The target is a phage head-tail adapter protein.

Target sequence: MINAGDYNKKISIYQIEEKEDNDGFIAKKKVIVLEAFSKIKTTKGYTLIANGSDFEKAYTNFTIRYSKKVEEAYYNSDRNVYVEYKDKIYTIEYLNNIDEANIELEMQCKRVTK

Starting antibody Fv, with VH and VL each numbered sequentially: VH: QVQLQESGPGLVKPSETLSLTCTVSGFSIDLESSHWVRQAPGKGLEWLGVIDESGDTNYNTPFTSRLTISVDTSKNQFSLKLSSVTAADTAVYYCARGNSRKLDHWGQGTLVTVSS VL: EIVLTQSPDFQSVTPKEKVTITCRASQSVGRMFHWYQQKPDQSPKLLIKHISALLSGIPSRFSGSGSGTDFTLTINSLEAEDAATYYCQQGLGLPLTFGQGTKLEIK

Computed backbone of the complex, before any changes:
């Protein structure tokens, strides 16, 4: 049983669709997959120099109640799935259906910086 | 609809820098991760590295000192530079796109030969 | 680094027969496991993503299965066009790694 009180951080999960506009420029459109409440845990960017490759990346875990829409967007799409929290943008690097139980989805996310 | 095309010199002298460009059409490069993979003649696939949509790079361990992957979003292109090449760097070089962990779309590949 | 070991390295197969290719990872990779097909003189093509999800346009005779460290690609009724080299790939750990490849030939 999920304790609803632990899920108190509002997030938006979405994908980007591209369309050519009337002026011939590529327009990007946000397409909402799910708006949800989440638990959040952040891994420090300095915690590992595993084989010299990953120590500079910070990962944020968003855990939500199971959503088929999110699972399908992640597994069936060829495009990134984004998470927005307090104007911060993340991409889902991998998705974990904990124990394959269809109770919770854990999303390991990487911060998008521009 | 997504298409990738490698371009660059097919012949590079030992000790020089191998430089390739991948031109992407049908999708903006700032929305996905961009990868380079190579395949020596008669051998398997070797992942070289990735530059993600934020411009962060990860390189395979043997290449960390010689490899640079970069992006030019205005041209929808990303590039590979591999310095100090030897005959062992002779391979077909593929550009590919996807998320940071799988390679959904591949270019046609370009053979680069390292020879005097 | 996560090592992927494919078996067999090579297989000569009669059309219409079932083909099984295995891939073993040196540690669990979850669902971050994919199969690629490379036909002679062509670039690789993503065939199956996330263990079992076929890409659009891939014939239903192809299937993927497995979990943890042990994964299988199956071709239930081999066609001549399936002669290719098949690679597994893990996406959980960096660097990304491929298996050494399995070459299928038609008798």
């Amino acid at each position: 049983m999920i304790n609803a009180g632990d899920y108190n951080k509002k997030i938006s999960i979405y994908q980007i669709e591209e369309k050519e506009d009337n002026d011939g420029f590529i327009a990007k459109k946000k397409v909402i997959v799910l708006e949800a409440f989440s638990k959040i845990k952040t891994t420090k960017g300095y915690t590992l120099i595993a084989n010299g490759s990953d120590f500079e990346k910070a990962y944020t875990n968003f855990t939500i109640r199971y959503s088929k829409k999110v699972e399908e967007a992640y597994y069936n799409s060829d495009r990134n799935v984004y998470v927005e929290y307090k104007d911060k943008i993340y991409t889902i690097e991998y998705l974990n259906n904990i124990d394959e139980a269809n109770i919770e989805l854990e999303m390991q996310c990487k911060r998008v910086t521009k | 609809q997504v298409q990738l095309q490698e371009s660059g010199p097919g012949l590079v002298k030992p000790s020089e820098t191998l430089s390739l460009t991948c031109t992407v059409s049908g999708f903006s490069i700032d929305l996905e991760s961009s990868h380079w993979v190579r395949q020596a003649p008669g051998k398997g696939l070797e992942w070289l590295g990735v530059i993600d949509e934020s411009g962060d790079t990860n390189y395979n361990t043997p290449f960390t000192s010689r490899l640079t992957i970069s992006v030019d979003t205005s041209k929808n292109q990303f590039s590979l530079k591999l310095s100090s090449v030897t005959a062992a760097d002779t391979a077909v070089y593929y550009c590919a796109r996807g998320n940071s962990r799988k390679l959904d779309h591949w270019g046609q590949g370009t053979l680069v030969t390292v020879s005097s | 680094e996560i090592v992927l070991t494919q078996s067999p390295d090579f297989q000569s197969v009669t059309p219409k027969e079932k083909v099984t290719i295995t891939c073993r990872a040196s540690q669990s990779v979850g669902r971050m496991f994919h199969w690629y097909q490379q036909k002679p003189d062509q670039s690789p093509k993503l065939l199956i993503k996330h263990i079992s999800a076929l890409l659009s346009g891939i014939p239903s005779r192809f299937s993927g299965s497995g979990s943890g460290t042990d994964f299988t690609l199956t071709i239930n009724s081999l066609e001549a066009e399936d002669a290719a080299t098949y690679y597994c790939q893990q996406g959980l750990g960096l660097p990304l790694t491929f298996g050494q490849g399995t070459k299928l030939e038609i008798k």

Every structure and binding outcome here comes from a computed prediction, not a measurement.

## Candidate 1: VL G93S

VL G93S modifies the binder, and its predicted affinity falls. The glycine, in CDR-L3, has no lasting contact with the target, and the serine variant cannot be placed reliably, so contacts don't explain the drop. The starting design remains the parent sequence, the best so far.

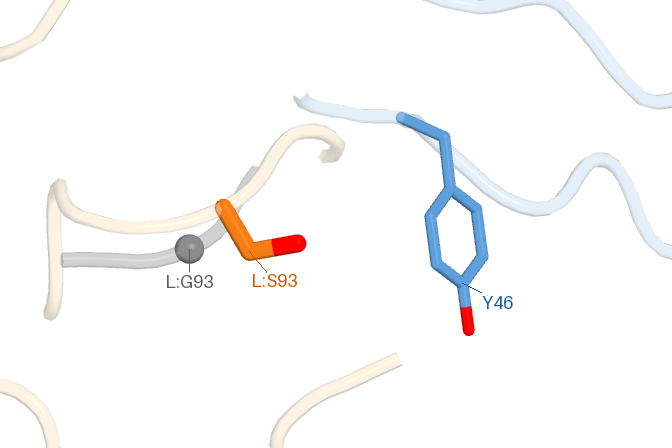
VL G93S is shown with target Y46, with the old residue in gray, the new one in orange and the target in blue. Each close-up shows one of several predicted models, with close polar atoms joined by dashes; the text counts only contacts that most of the models share.

## Candidate 2: VH E53I

If you make VH E53I, predicted binding goes up sharply. In CDR-H2, the glutamate hydrogen-bonds to target N80 and T91 and rests against V112. Isoleucine sits against target Y82 and V112 in a shifted pose, suggesting that this partly hydrophobic patch prefers an uncharged neighbor. The substitution joins the parent sequence.

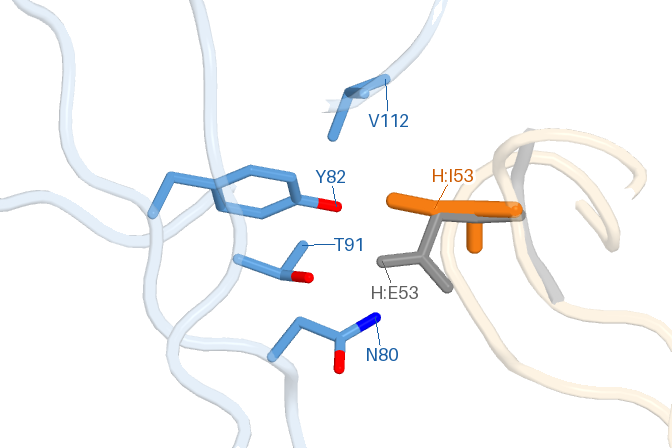
VH E53I is shown with target N80, Y82, T91 and V112.

## Candidate 3: VH S28Q/I53L/T57G

The binder bearing VH S28Q/I53L/T57G is predicted to engage the target less tightly than the parent sequence does. In CDR-H1, glutamine loses the serine's hydrogen bonds to target E18. Leucine trades target Y82 and V112 for T91 and a backbone bond with T113, while glycine removes a faint contact with target K57. Any of these could contribute.

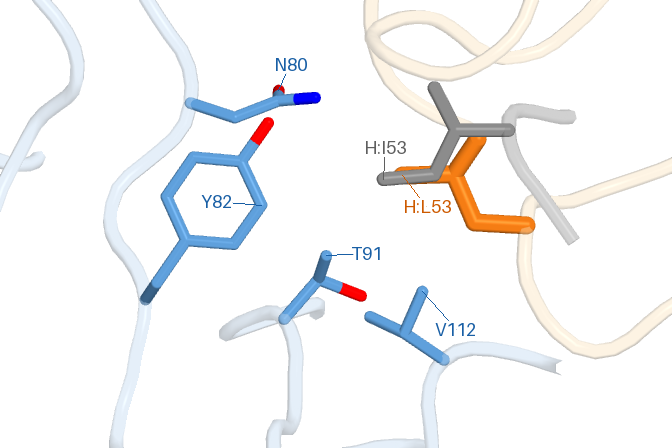
VH I53L is shown with target N80, Y82, T91 and V112.

## Candidate 4: VH S28Y, VL H50I

With VH S28Y and VL H50I, modelled affinity falls. Tyrosine keeps the backbone hydrogen bond to target E18 and reaches I26 and K28, but loses the side-chain bond to E18. In CDR-L2, isoleucine still touches target Y75 but cannot bond to its backbone as histidine does. Either lost bond might matter.

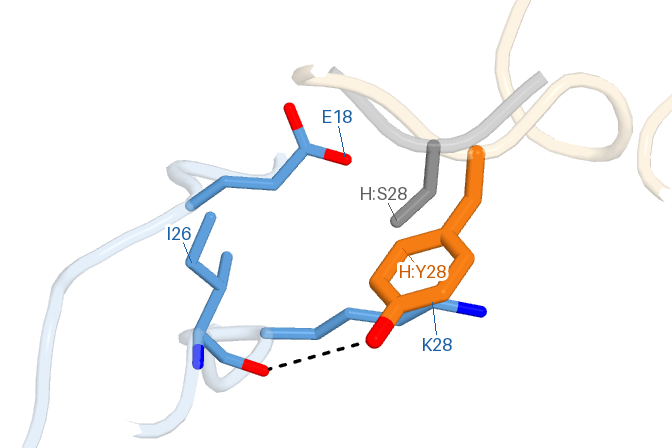
VH S28Y is shown with target E18, I26 and K28.

## Candidate 5: VH E32D/S100N

Make VH E32D/S100N, and computed binding goes up. VH residue 32 only grazes the target loop around D78 and N80 either way, and in this model the CDR-H3 asparagine drops the serine's hydrogen bond to target E93.

The benefit may be indirect: the pose shifts, VH H105 bonds to target D78, and a like-charge encounter between VH D104 and that aspartate disappears. Both substitutions carry forward.

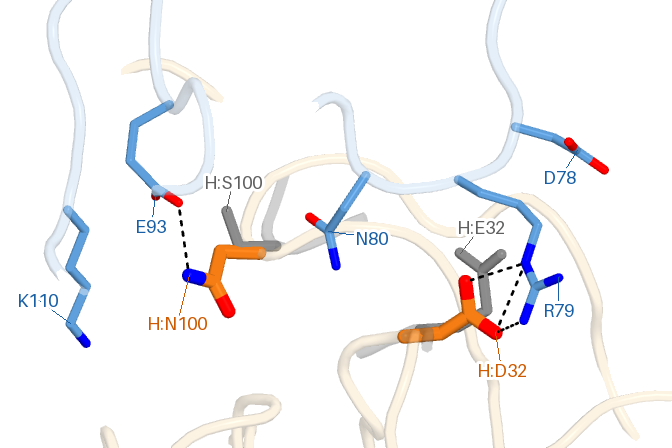
VH E32D/S100N is shown with target D78, R79, N80, E93 and K110.

## Candidate 6: VH G26Y/D30S

The binder carrying VH G26Y/D30S is expected to hold the target far less tightly than the parent sequence. Tyrosine adds only a glancing contact with target E18, while serine gives up the aspartate's salt bridge to target K28. VH S28 also loses a hydrogen bond to target E18, so weaker polar anchoring of CDR-H1 is a plausible cause.

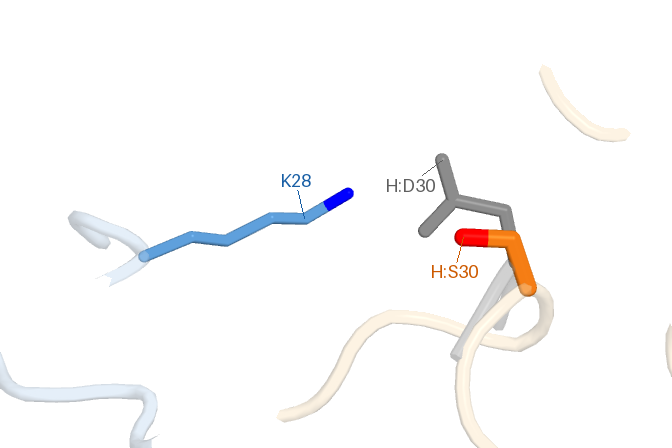
VH D30S is shown with target K28.

## Candidate 7: VH N58D, VL L92F/P95Q

After VH N58D and VL L92F/P95Q, predicted affinity holds steady. The aspartate gains a salt bridge to target K57. Phenylalanine stays against target I49 but swaps packing on Y94 for a backbone hydrogen bond, and VL residue 95 makes no stable contact either way. Gains and losses may cancel, and the parent sequence stays.

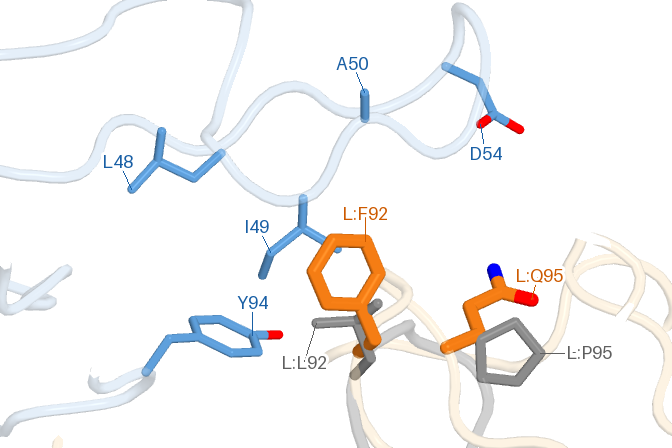
VL L92F/P95Q is shown with target L48, I49, A50, D54 and Y94.

## Candidate 8: VH D104S, VL A53I/G93S

If you make VH D104S and VL A53I/G93S, modelled binding goes up. VH S104 keeps contact with target D78 without placing a negative charge beside it. VL I53 adds packing against target Y75, and VL S93 against target A50.

All three enter the parent sequence. Since VL G93S alone fares worse in candidate 1, either its partners outweigh it or it suits this background better.

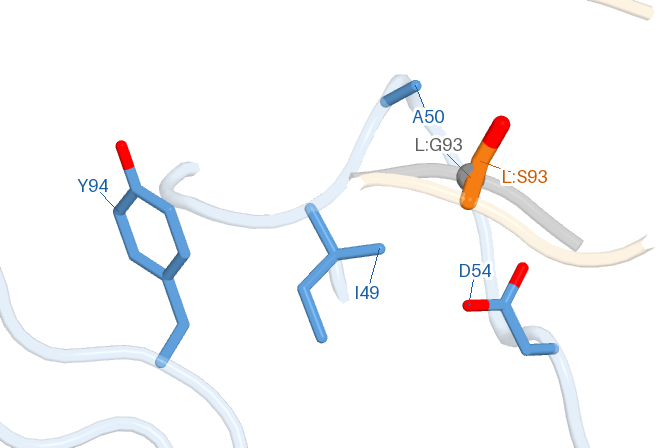
VL G93S is shown with target I49, A50, D54 and Y94.

## Candidate 9: VH F27R/D32P

With VH F27R/D32P, the binder is predicted to grip far less tightly than the parent sequence. The phenylalanine lies against target E18 and R79, and VH D32 by now forms a salt bridge with that arginine. Their replacements contact target I26 and N80 instead. The pose shifts and VH D30 loses its bridge to target K28, suggesting broad disruption of CDR-H1.

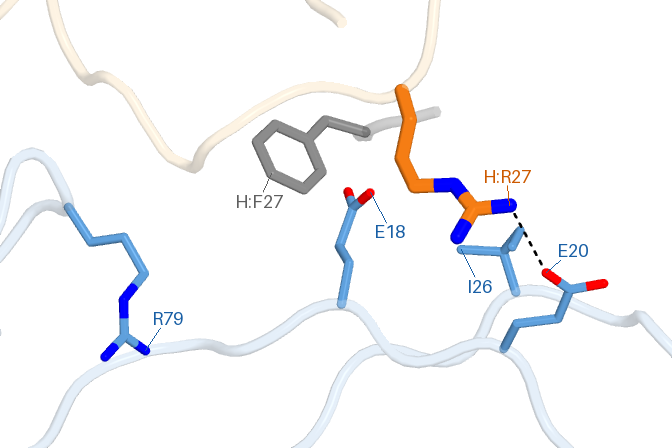
VH F27R is shown with target E18, E20, I26 and R79.

## Candidate 10: VH D52L

VH D52L is the only change, and computed affinity falls steeply. The CDR-H2 aspartate forms a salt bridge with target K110, which leucine merely brushes. The pose moves and other contacts loosen, so this charge pair probably helps hold the binder in place.

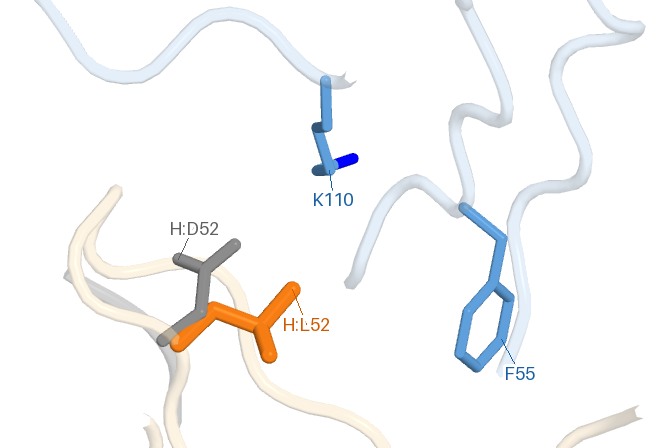
VH D52L is shown with target F55 and K110.

## Candidate 11: VH N58K

Make VH N58K, and predicted binding stays put. Asparagine hydrogen-bonds to the backbone of target D54, whereas lysine leans on neighboring F55. It looks like an even trade and is not kept.

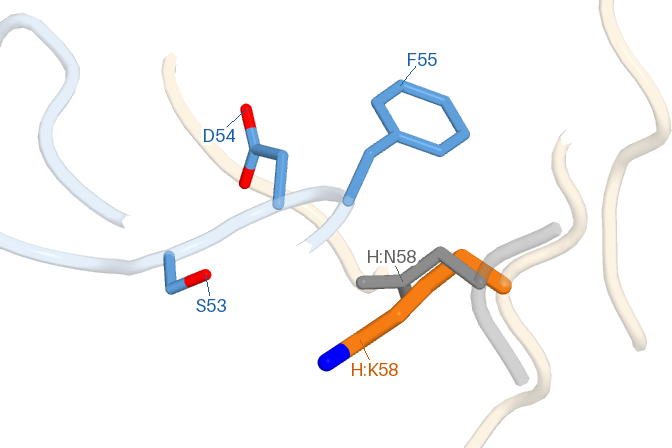
VH N58K is shown with target S53, D54 and F55.

## Candidate 12: VH L31T/S54I

The binder bearing VH L31T/S54I is modelled as binding much more weakly than the parent sequence. Threonine adds hydrogen bonds but loses the leucine's packing against target I16 and R79. Isoleucine touches target V112 but lacks the hydroxyl that bonds to the backbone of T113. The new polar contacts apparently cannot cover these losses, though neither substitution is tested alone.

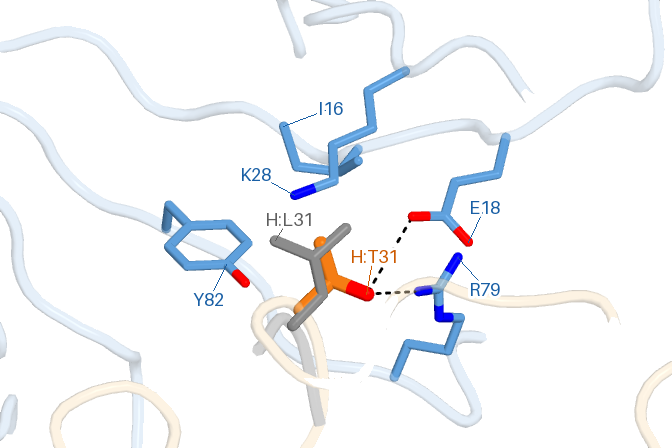
VH L31T is shown with target I16, E18, K28, R79 and Y82.

## Candidate 13: VH F27Q/I53Q/T57V

With VH F27Q/I53Q/T57V, expected affinity holds steady. VH Q27 retains contact with target R79, and valine loses only a faint touch on target F55. VH Q53 preserves packing against target Y82 and V112 while hydrogen-bonding to N80 and Y82, which fits the idea that a neutral residue here need not be hydrophobic. The parent sequence is unchanged.

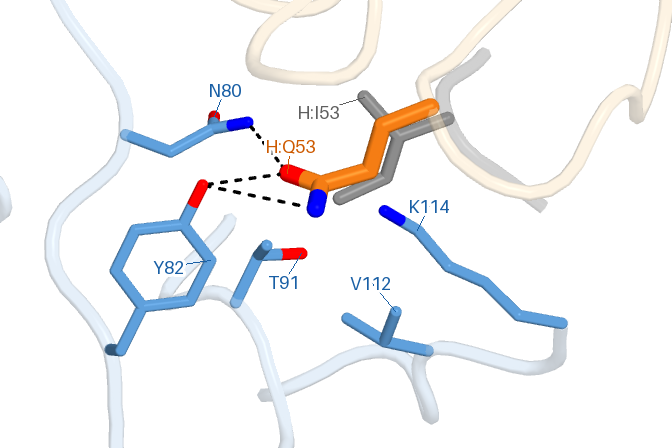
VH I53Q is shown with target N80, Y82, T91, V112 and K114.

## Candidate 14: VH S54Y/D56S, VL M32D

If you make VH S54Y/D56S and VL M32D, predicted binding drops a long way. Tyrosine finds new contacts, including target Y14 and I89, but leaves T113. Serine replaces the aspartate's salt bridges to target K57 and K110 with a hydrogen bond to K110. VL D32 loses the methionine's packing against target Y94. Each change has a plausible cost.

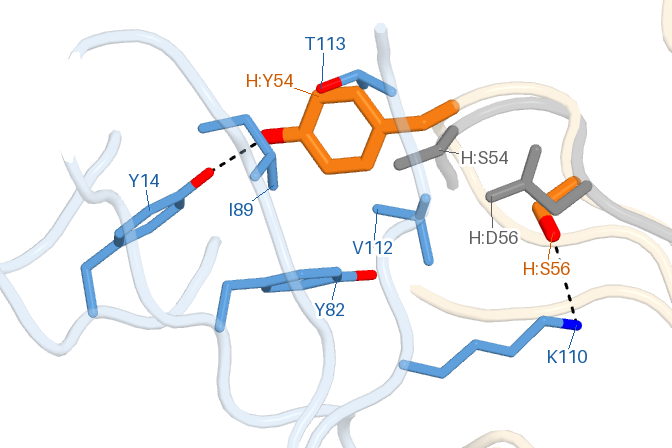
VH S54Y/D56S is shown with target Y14, Y82, I89, K110, V112 and T113, the old binder overlaid on the new pose.

## Candidate 15: VH R101E, VL R31K

The binder carrying VH R101E and VL R31K is predicted to engage far less tightly than the parent sequence. VH R101 forms salt bridges with target D54 and E93 and a hydrogen bond with Y59, all lost with glutamate. VL K31 keeps contact with target Y75 and adds a bridge to E100, making the CDR-H3 charge reversal the likelier cause.

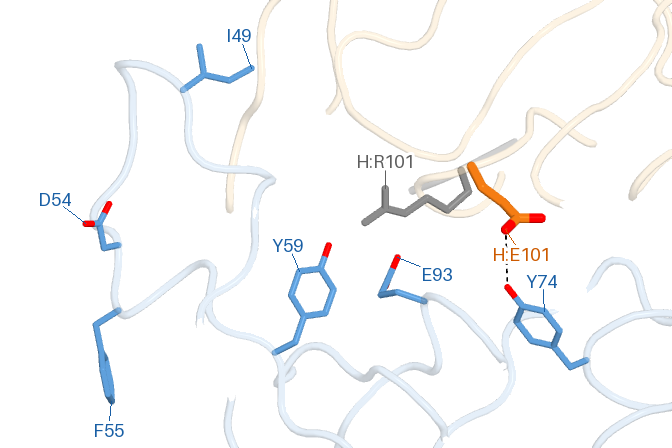
VH R101E is shown with target I49, D54, F55, Y59, Y74 and E93.

## Candidate 16: VH S28R/S104N

After VH S28R/S104N, computed affinity falls. Arginine only skims target E18 and K28, giving up the serine's hydrogen bonds to E18. Asparagine stays against target D78 and adds a hydrogen bond, so the CDR-H1 change seems the more probable cost.

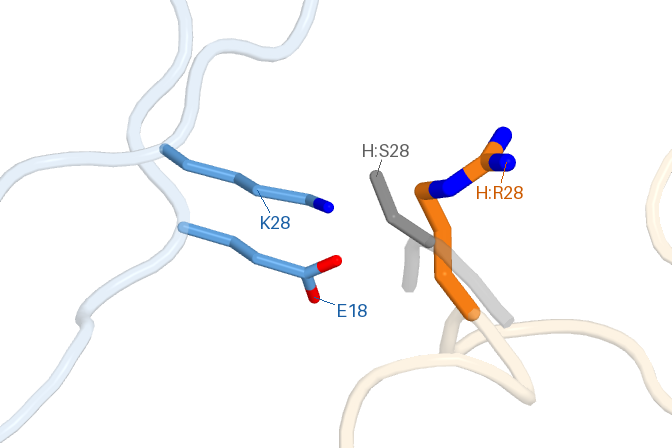
VH S28R is shown with target E18 and K28.

## What this target wants

Candidate 8 ranks best overall, with far better predicted binding than the start. It carries VH E32D/E53I/S100N/D104S and VL A53I/G93S.

Final sequence: VH: QVQLQESGPGLVKPSETLSLTCTVSGFSIDLDSSHWVRQAPGKGLEWLGVIDISGDTNYNTPFTSRLTISVDTSKNQFSLKLSSVTAADTAVYYCARGNNRKLSHWGQGTLVTVSS VL: EIVLTQSPDFQSVTPKEKVTITCRASQSVGRMFHWYQQKPDQSPKLLIKHISILLSGIPSRFSGSGSGTDFTLTINSLEAEDAATYYCQQGLSLPLTFGQGTKLEIK

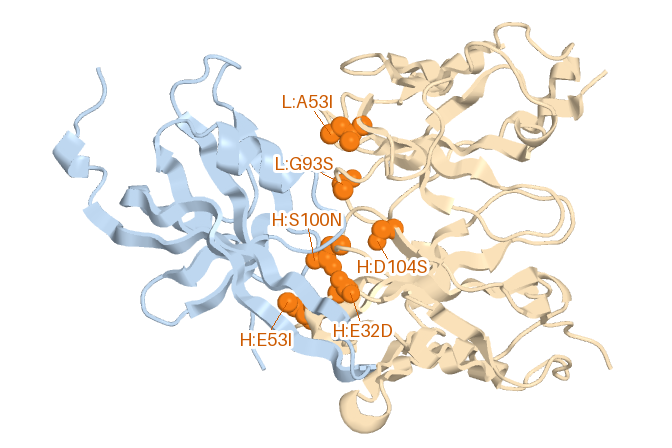
The final complex is shown with the target in pale blue, the binder in pale orange and side chains that differ from the start as orange spheres.

The predictions favor complementary charges. The clearest case is VH D52 opposite target K110. Combined substitutions also support aspartates at VH 30, 32 and 56, facing target K28, R79 and the K57–K110 pair respectively, and arginine at VH 101 facing target D54 and E93.

Around those anchors, the models favor small hydrogen-bonding serines at VH 28 and 54, for target E18 and T113, and leucine at VH 31 reaching target I16. VH 53 does best with a neutral side chain that fits against target Y82 and V112, as isoleucine and glutamine do. In the best model, hydrophobic VL M32 and VL I53 cover target Y94 and Y75, and an uncharged VH 104 sits beside target D78. VH 58 appears tolerant.

The predictions argue against removing or reversing the anchoring charges, placing glutamate at VH 53, or enlarging the serines at VH 28 and 54, though that last warning rests on combined substitutions. Extra hydrogen bonds or salt bridges do not guarantee better predicted binding when existing contacts are lost along the way.